# Building around a tryptophan: a minibinder for intracellular protease 1

A tryptophan sits on a strand in the middle of this site, offering a broad aromatic surface that few other residues could match. Around it lie a lysine and a phenylalanine in a loop, a small glycine further along the strand, and a second patch of proline, phenylalanine and another tryptophan. The target is intracellular protease 1 from Euryarchaeota; the binder is a 74-residue minibinder. Structures and outcomes here are all computed: each effect on binding is a model's estimate of the interface, not a laboratory measurement.

Target sequence: MVCILMWVAQEGFRDEELFIPQSIFEEKGYTVTVVSHNEGTAWSKFGKIIEVQGIEDINLEDYDVFLLVGGPGTFNLSDDKTLHTYLKEAEKKLPLFGGICYAPNIMARSGVLKGKKATVWGGPDIFEKKGVIFESKDVVKDGNIITANGPDAALNWAKEITKYIECELKK

Starting binder sequence: MTRRETLERILASPNLREFDRGFIRVALRFLAGEMTEEDREFVRDYLEKERANPEEVLYKPEPEFLEALYRRIQ

Predicted complex (target, then binder):
């Protein structure tokens, strides 16, 4: 059973970047756990209210995939120490991780994209400083890291993640 | 949940920015039929800010609600 952890900001996460991938993953029979800093609720840019687990109740070793969702609220997490710690642990322990929209900027800031190819929303200003190779594509895969540049790429991001899972993790 | 109930839940958020909070209050007045002239000006300012700097605005209603709101401020 493939278990996917998706992290969203508590306030203002981007709807398409959670709900489209979640639907595709659950249709494939994968389990999706949605997490934020605090257990309780999170709300999206377009006003959807969802229940989330708190990150301190999560054991990363129970998961195969870690994904960071973007949105305007995710900008507030750029230098969040807790998020950076979990990104580094995911890079060490999990067979697949990724981020969409602004999330690859945070991943770069945390150091987990050094030497890797990635894409990001809004342009790659921090990428050069952090040793990240920017590719101006909707979705970029480099080994076990899959990034996408925004909500219009959410479907293709989820398809690339599903393809990796089916070709690499289930075999 | 109704749209009014959703807006009230978001308005109660501890980390909501003041600009987003102001817009939600205007949206609640719109739903109650109680918009003021100051509210109309605020909606125009909100829409311009979201267009120009979308990362500074946490909440944006779905397009149908936004269009209804925009018609009311004409």
């Amino acid at each position: 059973m493939v278990c996917i952890l998706m992290w969203v900001a508590q306030e203002g996460f981007r709807d398409e970047e959670l709900f489209i991938p979640q639907s595709i993953f659950e249709e494939k029979g994968y389990t999706v756990t949605v997490v934020s800093h605090n257990e309780g609720t999170a709300w999206s840019k377009f006003g959807k209210i969802i229940e989330v687990q708190g990150i301190e109740d999560i054991n990363l070793e129970d998961y195969d995939v870690f994904l960071l969702v973007g949105g305007p609220g995710t900008f507030n997490l750029s230098d969040d120490k807790t998020l950076h710690t979990y990104l580094k642990e995911a890079e060490k322990k999990l067979p697949l991780f990724g981020g969409i929209c602004y999330a690859p900027n945070i991943m770069a800031r945390s150091g987990v994209l050094k030497g890797k190819k990635a894409t990001v929303w809004g342009g790659p200003d921090i990428f050069e400083k952090k040793g990240v190779i920017f590719e101006s594509k909707d979705v970029v895969k480099d080994g076990n890291i899959i990034t996408a540049n925004g909500p219009d790429a959410a479907l293709n991001w989820a398809k690339e993640i599903t393809k990796y899972i089916e070709c690499e993790l289930k075999k | 949940m109704t749209r009014r109930e959703t807006l009230e839940r978001i308005l109660a958020s501890p980390n909501l920015r003041e600009f987003d909070r102001g817009f939600i209050r205007v949206a609640l007045r719109f739903l109650a039929g109680e918009m003021t002239e100051e509210d109309r000006e605020f909606v125009r300012d909100y829409l311009e800010k979201e267009r120009a700097n979308p990362e500074e605005v946490l909440y944006k209603p779905e397009p149908e609600f936004l269009e209804a709101l925009y018609r009311r401020i004409q």

The central tryptophan is W43 of the target. In the starting model it is met by the binder's I10, S13, L16, L58 and Y59. Each variant below is compared with the parent, the best design so far.

## 1. Y59F and P61G

This variant changed two binder loop residues, Y59F and P61G, and came out far behind the parent in the prediction. Y59 had packed against the target's W43, F46 and G47, while P61 had no steady contact. The model could not place either new residue with confidence. Phenylalanine keeps the ring but loses the polar hydroxyl, which may matter here, though P61G could share the blame. The parent stayed unchanged.

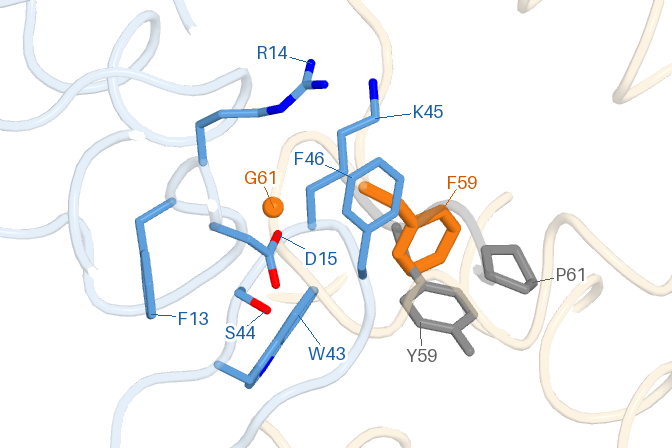
Y59F and P61G laid onto the parent's pose, with old side chains gray, new ones orange and target residues including W43, K45 and F46 blue. In every panel, a dashed line is a polar contact in that particular model; only those that persist from model to model count as bonds in the text.

## 2. E50N and Y59R

Here E50N, on the binder's third helix, was joined by Y59R, and the pair fell far behind in the prediction. E50 had formed a salt bridge with the target's K45, and Y59 had packed on W43, F46 and G47. Neither replacement settled into a reliable position. Asparagine has no charge to pair with K45, and arginine has no aromatic ring, so either loss could plausibly hurt. The parent was kept.

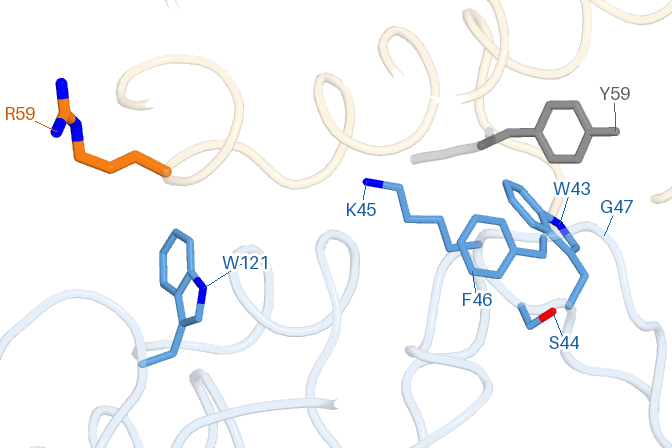
Y59R laid onto the parent's pose, near target residues W43, K45, F46 and G47.

## 3. P54W and V57Y

Two loop residues became large aromatics, P54W and V57Y, and the prediction put the variant far behind. In the parent, both P54 and V57 made only light contact with the target's K45 and P72. The model was unsure where the new side chains would go. The likeliest reason is bulk, since both replacements are much larger than what they replaced. Neither change was carried forward.

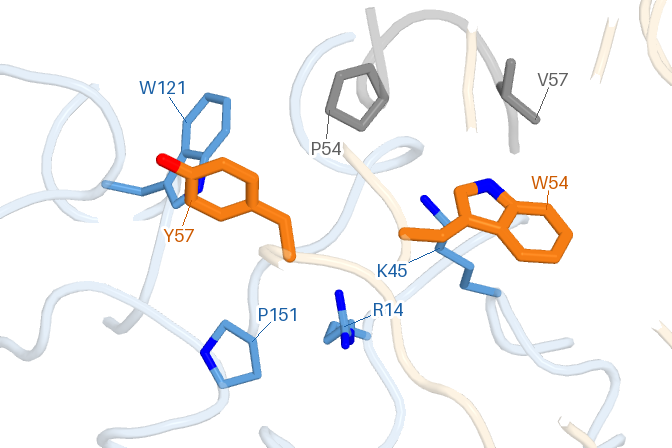
P54W and V57Y laid onto the parent's pose, near target residues K45 and W121.

## 4. N15E and E55D

N15E and E55D, both in binder loops, left the variant far behind the parent in the prediction. N15 had lightly touched the target's E11, and E55 had brushed P72, F75 and W121. No dependable placement emerged for either new residue. N15E sets a negative charge near the negative E11, so repulsion is a fair suspicion, but the effect of E55D cannot be separated from it. The parent remained as it was.

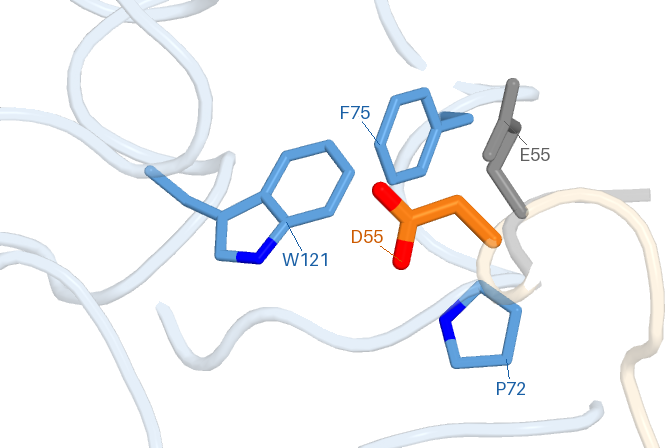
E55D laid onto the parent's pose, near target residues P72, F75 and W121.

## 5. R17T and E62T

With R17T and E62T, again in loops, the predicted binding dropped far behind. R17 had hydrogen-bonded to the target's N76; E62 had no steady partner. The new residues could not be positioned confidently. Threonine is much shorter than arginine and probably cannot replace that hydrogen bond, although the pairing leaves the cause open. Both changes were dropped.

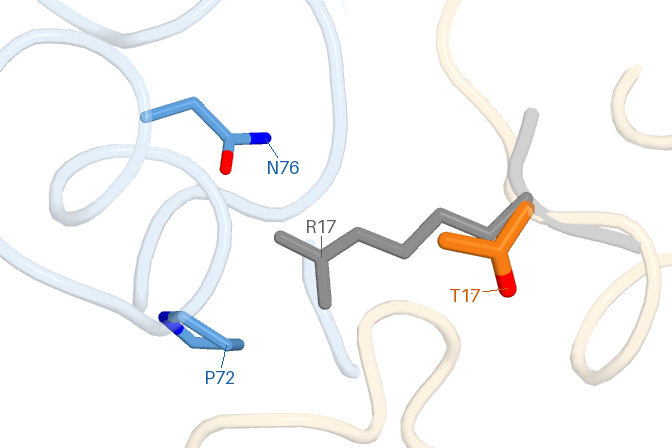
R17T laid onto the parent's pose, near target residues P72 and N76.

## 6. I10M and L16Q

I10M on the first helix and L16Q in the loop after it were tried together, and they came out far behind in the prediction. Both original residues had packed against the target's W43. Afterward, the model gave neither a trustworthy position. L16Q puts a polar side chain where a greasy one had met an aromatic surface, a plausible cost, while the share owed to I10M is unknown. The parent carried on.

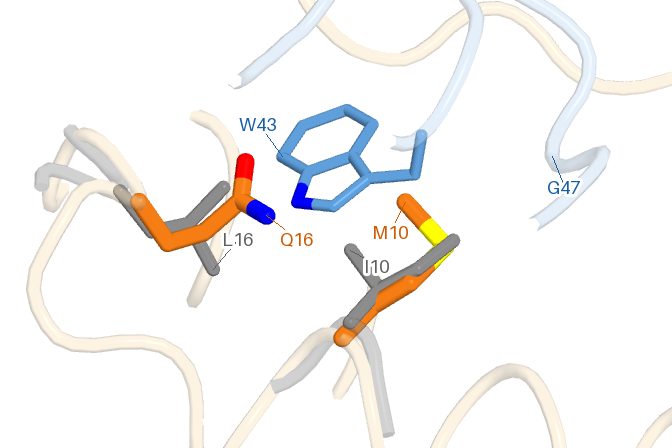
I10M and L16Q laid onto the parent's pose, near target residues W43 and G47.

## 7. K60V

A single loop change, K60V, came out ahead of the parent in the prediction. K60 had packed on the target's K45 and F46 and shared a backbone-to-backbone hydrogen bond with K45. V60 kept all of those contacts. What changed was the charge: valine no longer sets one positive side chain beside another, which may explain the gain. K60V was carried forward into the new parent.

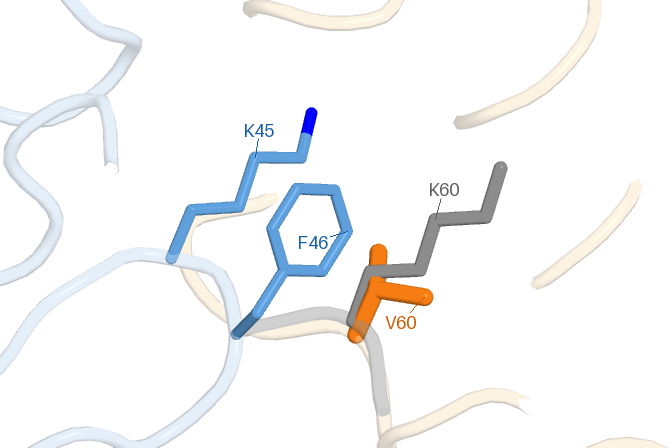
K60V beside target residues K45 and F46.

## 8. L58F and E64A

L58F, in a loop, and E64A, on the fourth helix, sent the variant far behind in the prediction. L58 had packed on the target's W43 and P72, whereas E64 had no steady contact. Neither new residue found a confident position. Phenylalanine is bulkier and more rigid than leucine, so it may fit poorly here, but E64A was not tested apart from it. The parent, with V60, stood.

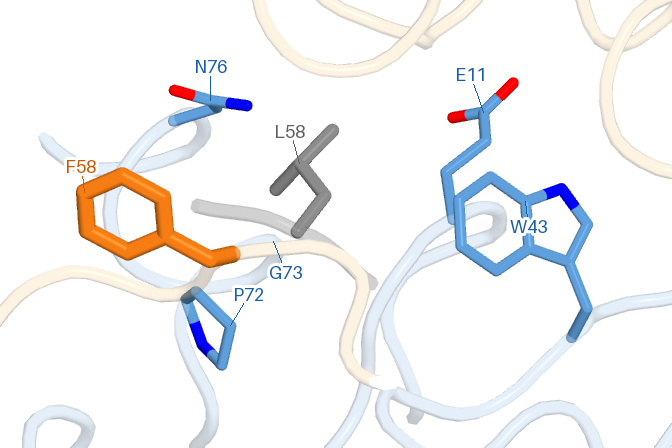
L58F laid onto the parent's pose, near target residues E11, W43 and P72.

## 9. E55R and Y59R

Two arginines, E55R and Y59R, put this variant far behind in the prediction. In the current parent, E55 packed on the target's P72 and W121, and Y59 on W43 and G47. The model could not settle either arginine. Both changes bring a positive charge to largely nonpolar surroundings, a reasonable explanation that does not say which did more harm. Neither was kept.

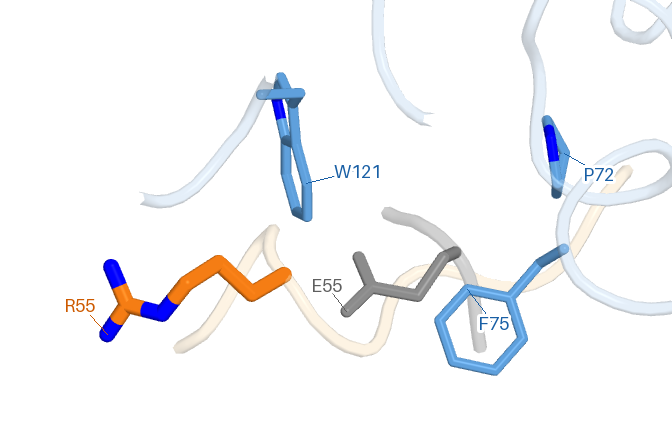
E55R laid onto the parent's pose, near target residues P72, F75 and W121.

## 10. E55M and E56M

Two neighboring glutamates became methionines, E55M and E56M, and the variant came out ahead in the prediction. E55 had packed on the target's P72 and W121; M55 reached G71 and F75 as well. E56 had no steady contact before or after the change. Nearby, the binder's P54 gained packing on W121. A long, nonpolar side chain at 55 suits this patch, though E56M may have contributed too. Both changes joined the parent.

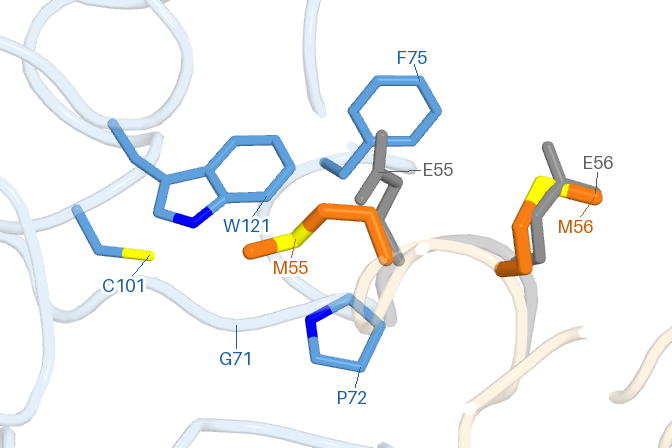
E55M and E56M near target residues G71, P72, F75 and W121.

## 11. T6V and L58F

T6V, on the first helix, was combined with L58F, and the result was far behind in the prediction. T6 had only grazed the target's G47 and I49, while L58 packed on W43 and P72. Neither replacement was placed with confidence. The bulk of phenylalanine at 58 is again a possible cause, but this pairing alone cannot clear T6V. The parent was unchanged.

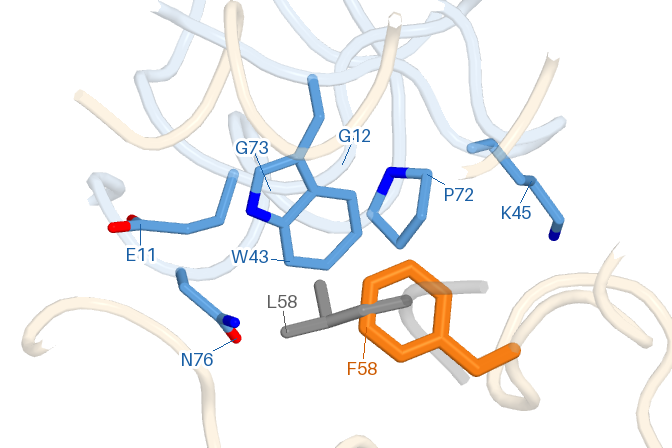
L58F laid onto the parent's pose, near target residues E11, W43 and P72.

## 12. Y59L

Y59L was tried alone and came out far behind in the prediction. Y59 had packed on the target's G47 in this parent; L59 packed on W43 instead. Elsewhere, the binder's M1 lost its packing on I49. Leucine is greasy but has neither the ring nor the hydroxyl of tyrosine, and that loss probably matters. With no second change to blame, this points to position 59 itself. Tyrosine stayed.

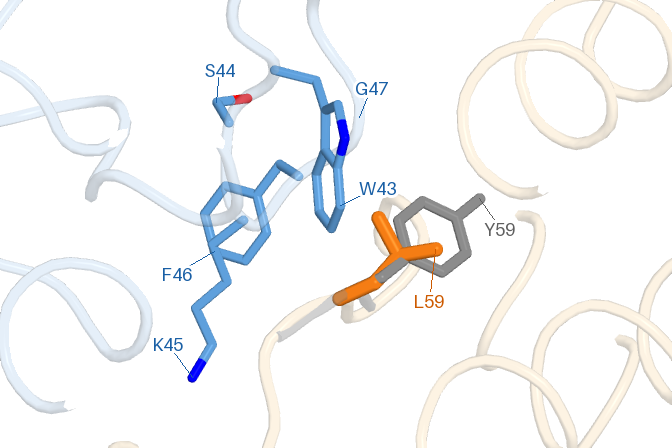
Y59L near target residues W43, F46 and G47.

## 13. I10V

I10V, another single change, came out behind the parent, though not by the widest margins seen so far. Both I10 and V10 packed on the target's W43, and the binder's V57 even gained a backbone hydrogen bond to K45. Valine is one carbon shorter, so it probably covers less of the tryptophan, a loss the new bond did not offset in the prediction. Isoleucine was retained.

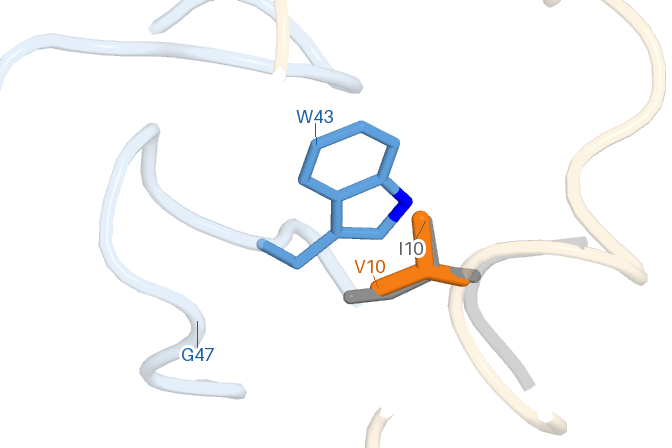
I10V near target residues W43 and G47.

## 14. T6V and A27L

T6V returned, this time with A27L on the second helix, and the variant came out ahead in the prediction. T6 had lightly touched the target's G47 and I49; V6 packed more firmly on G47. Position 27 had no steady target contact with either residue. Valine's nonpolar side chain may suit this spot better than threonine's, but the contacts cannot show how much A27L added. Both changes were carried forward.

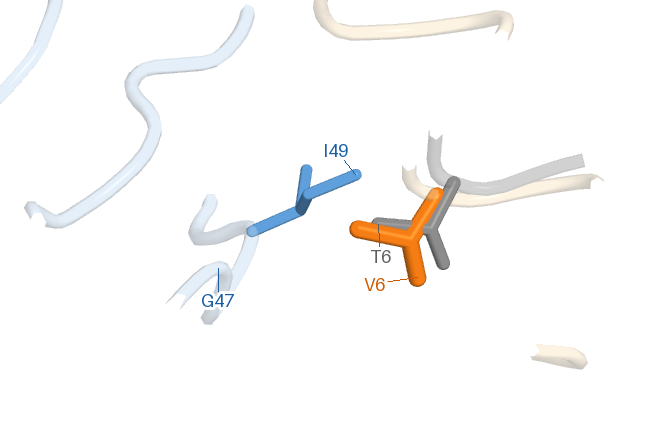
T6V near target residues G47 and I49.

## 15. P54I and V60F

P54I and V60F, both in the loop facing K45, left the variant far behind in the prediction. P54 had packed on the target's W121 and made a backbone hydrogen bond to K45; V60 had its own backbone bond to K45 and packed on K45 and F46. The model placed neither new residue reliably. Phenylalanine is much larger than valine and may crowd position 60, but P54I is equally suspect. The parent held.

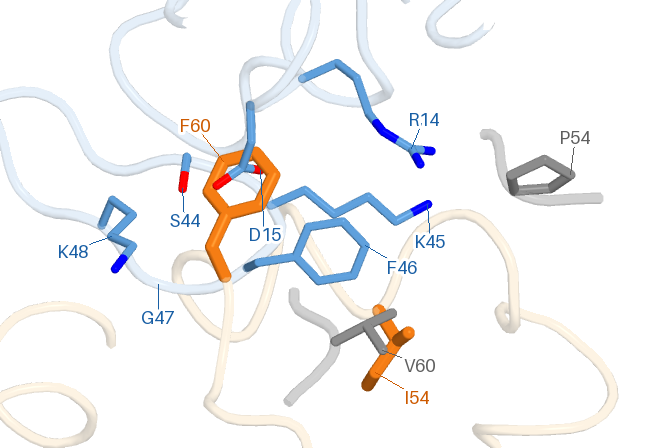
P54I and V60F laid onto the parent's pose, near target residues K45, F46 and G47.

## 16. L58M and E62V

L58M and E62V, the last pair, came out level with the parent in the prediction. L58 had packed on the target's W43 and P72; M58 kept W43, lost P72 and picked up E11. Position 62 lightly touched F46 either way, and the binder's R9 gained a hydrogen bond to T41. Methionine is nonpolar like leucine, and these gains and losses may roughly cancel. The parent was not replaced.

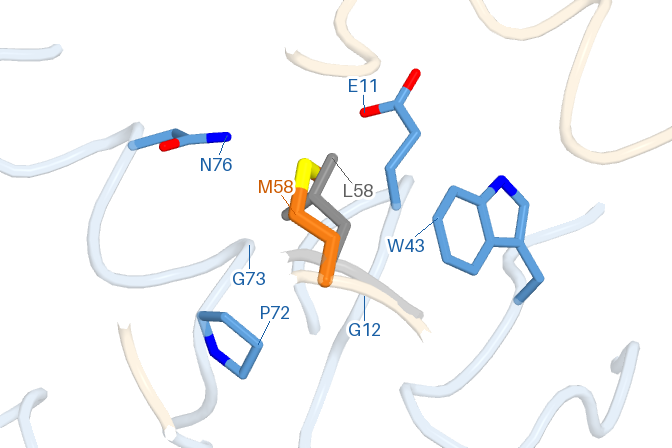
L58M near target residues E11, W43 and P72.

## The final design

The best design overall carries T6V, A27L, E55M, E56M and K60V, and is predicted to bind far better than the start.

Final binder sequence: MTRREVLERILASPNLREFDRGFIRVLLRFLAGEMTEEDREFVRDYLEKERANPMMVLYVPEPEFLEALYRRIQ

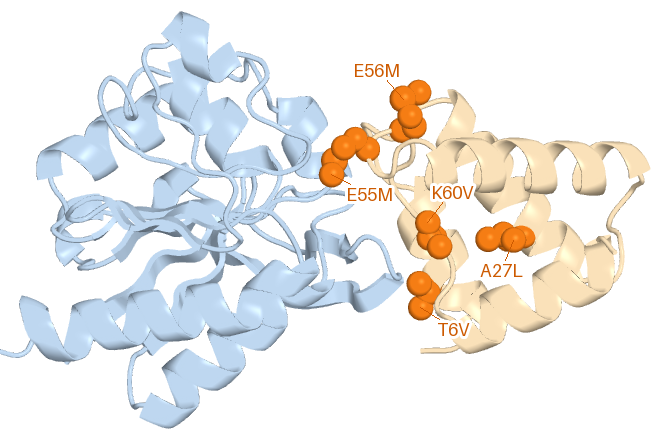
The whole final complex, target pale blue and binder pale orange, with the side chains that differ from the start as orange spheres.

## What this target wants from a binder

The predictions favor a nonpolar cover over the target's W43, built from the binder's I10, L16 and L58. Isoleucine at 10 beat valine in a clean test. At 58, leucine and methionine look interchangeable, while phenylalanine fell far behind in two different pairings. Position 59 calls for tyrosine: phenylalanine, arginine and leucine all fared far worse, with leucine tested alone.

Near K45, the predictions favor a negative charge at 50, where E50 forms a salt bridge, and a compact, uncharged valine at 60. The loss of E50 was only tested alongside Y59R, so its own worth is less certain. Around P72, F75 and W121, a long nonpolar side chain at 55 looks best, as aspartate and arginine there both belonged to losing pairs. Valine at 6 appears to suit G47, with its share of the credit unsettled.

What to avoid, on this evidence, is extra negative charge near E11, polar side chains facing W43, and large aromatics at 54, 57, 58 or 60. Most of those warnings come from paired changes, so they are best treated as leads to test one at a time.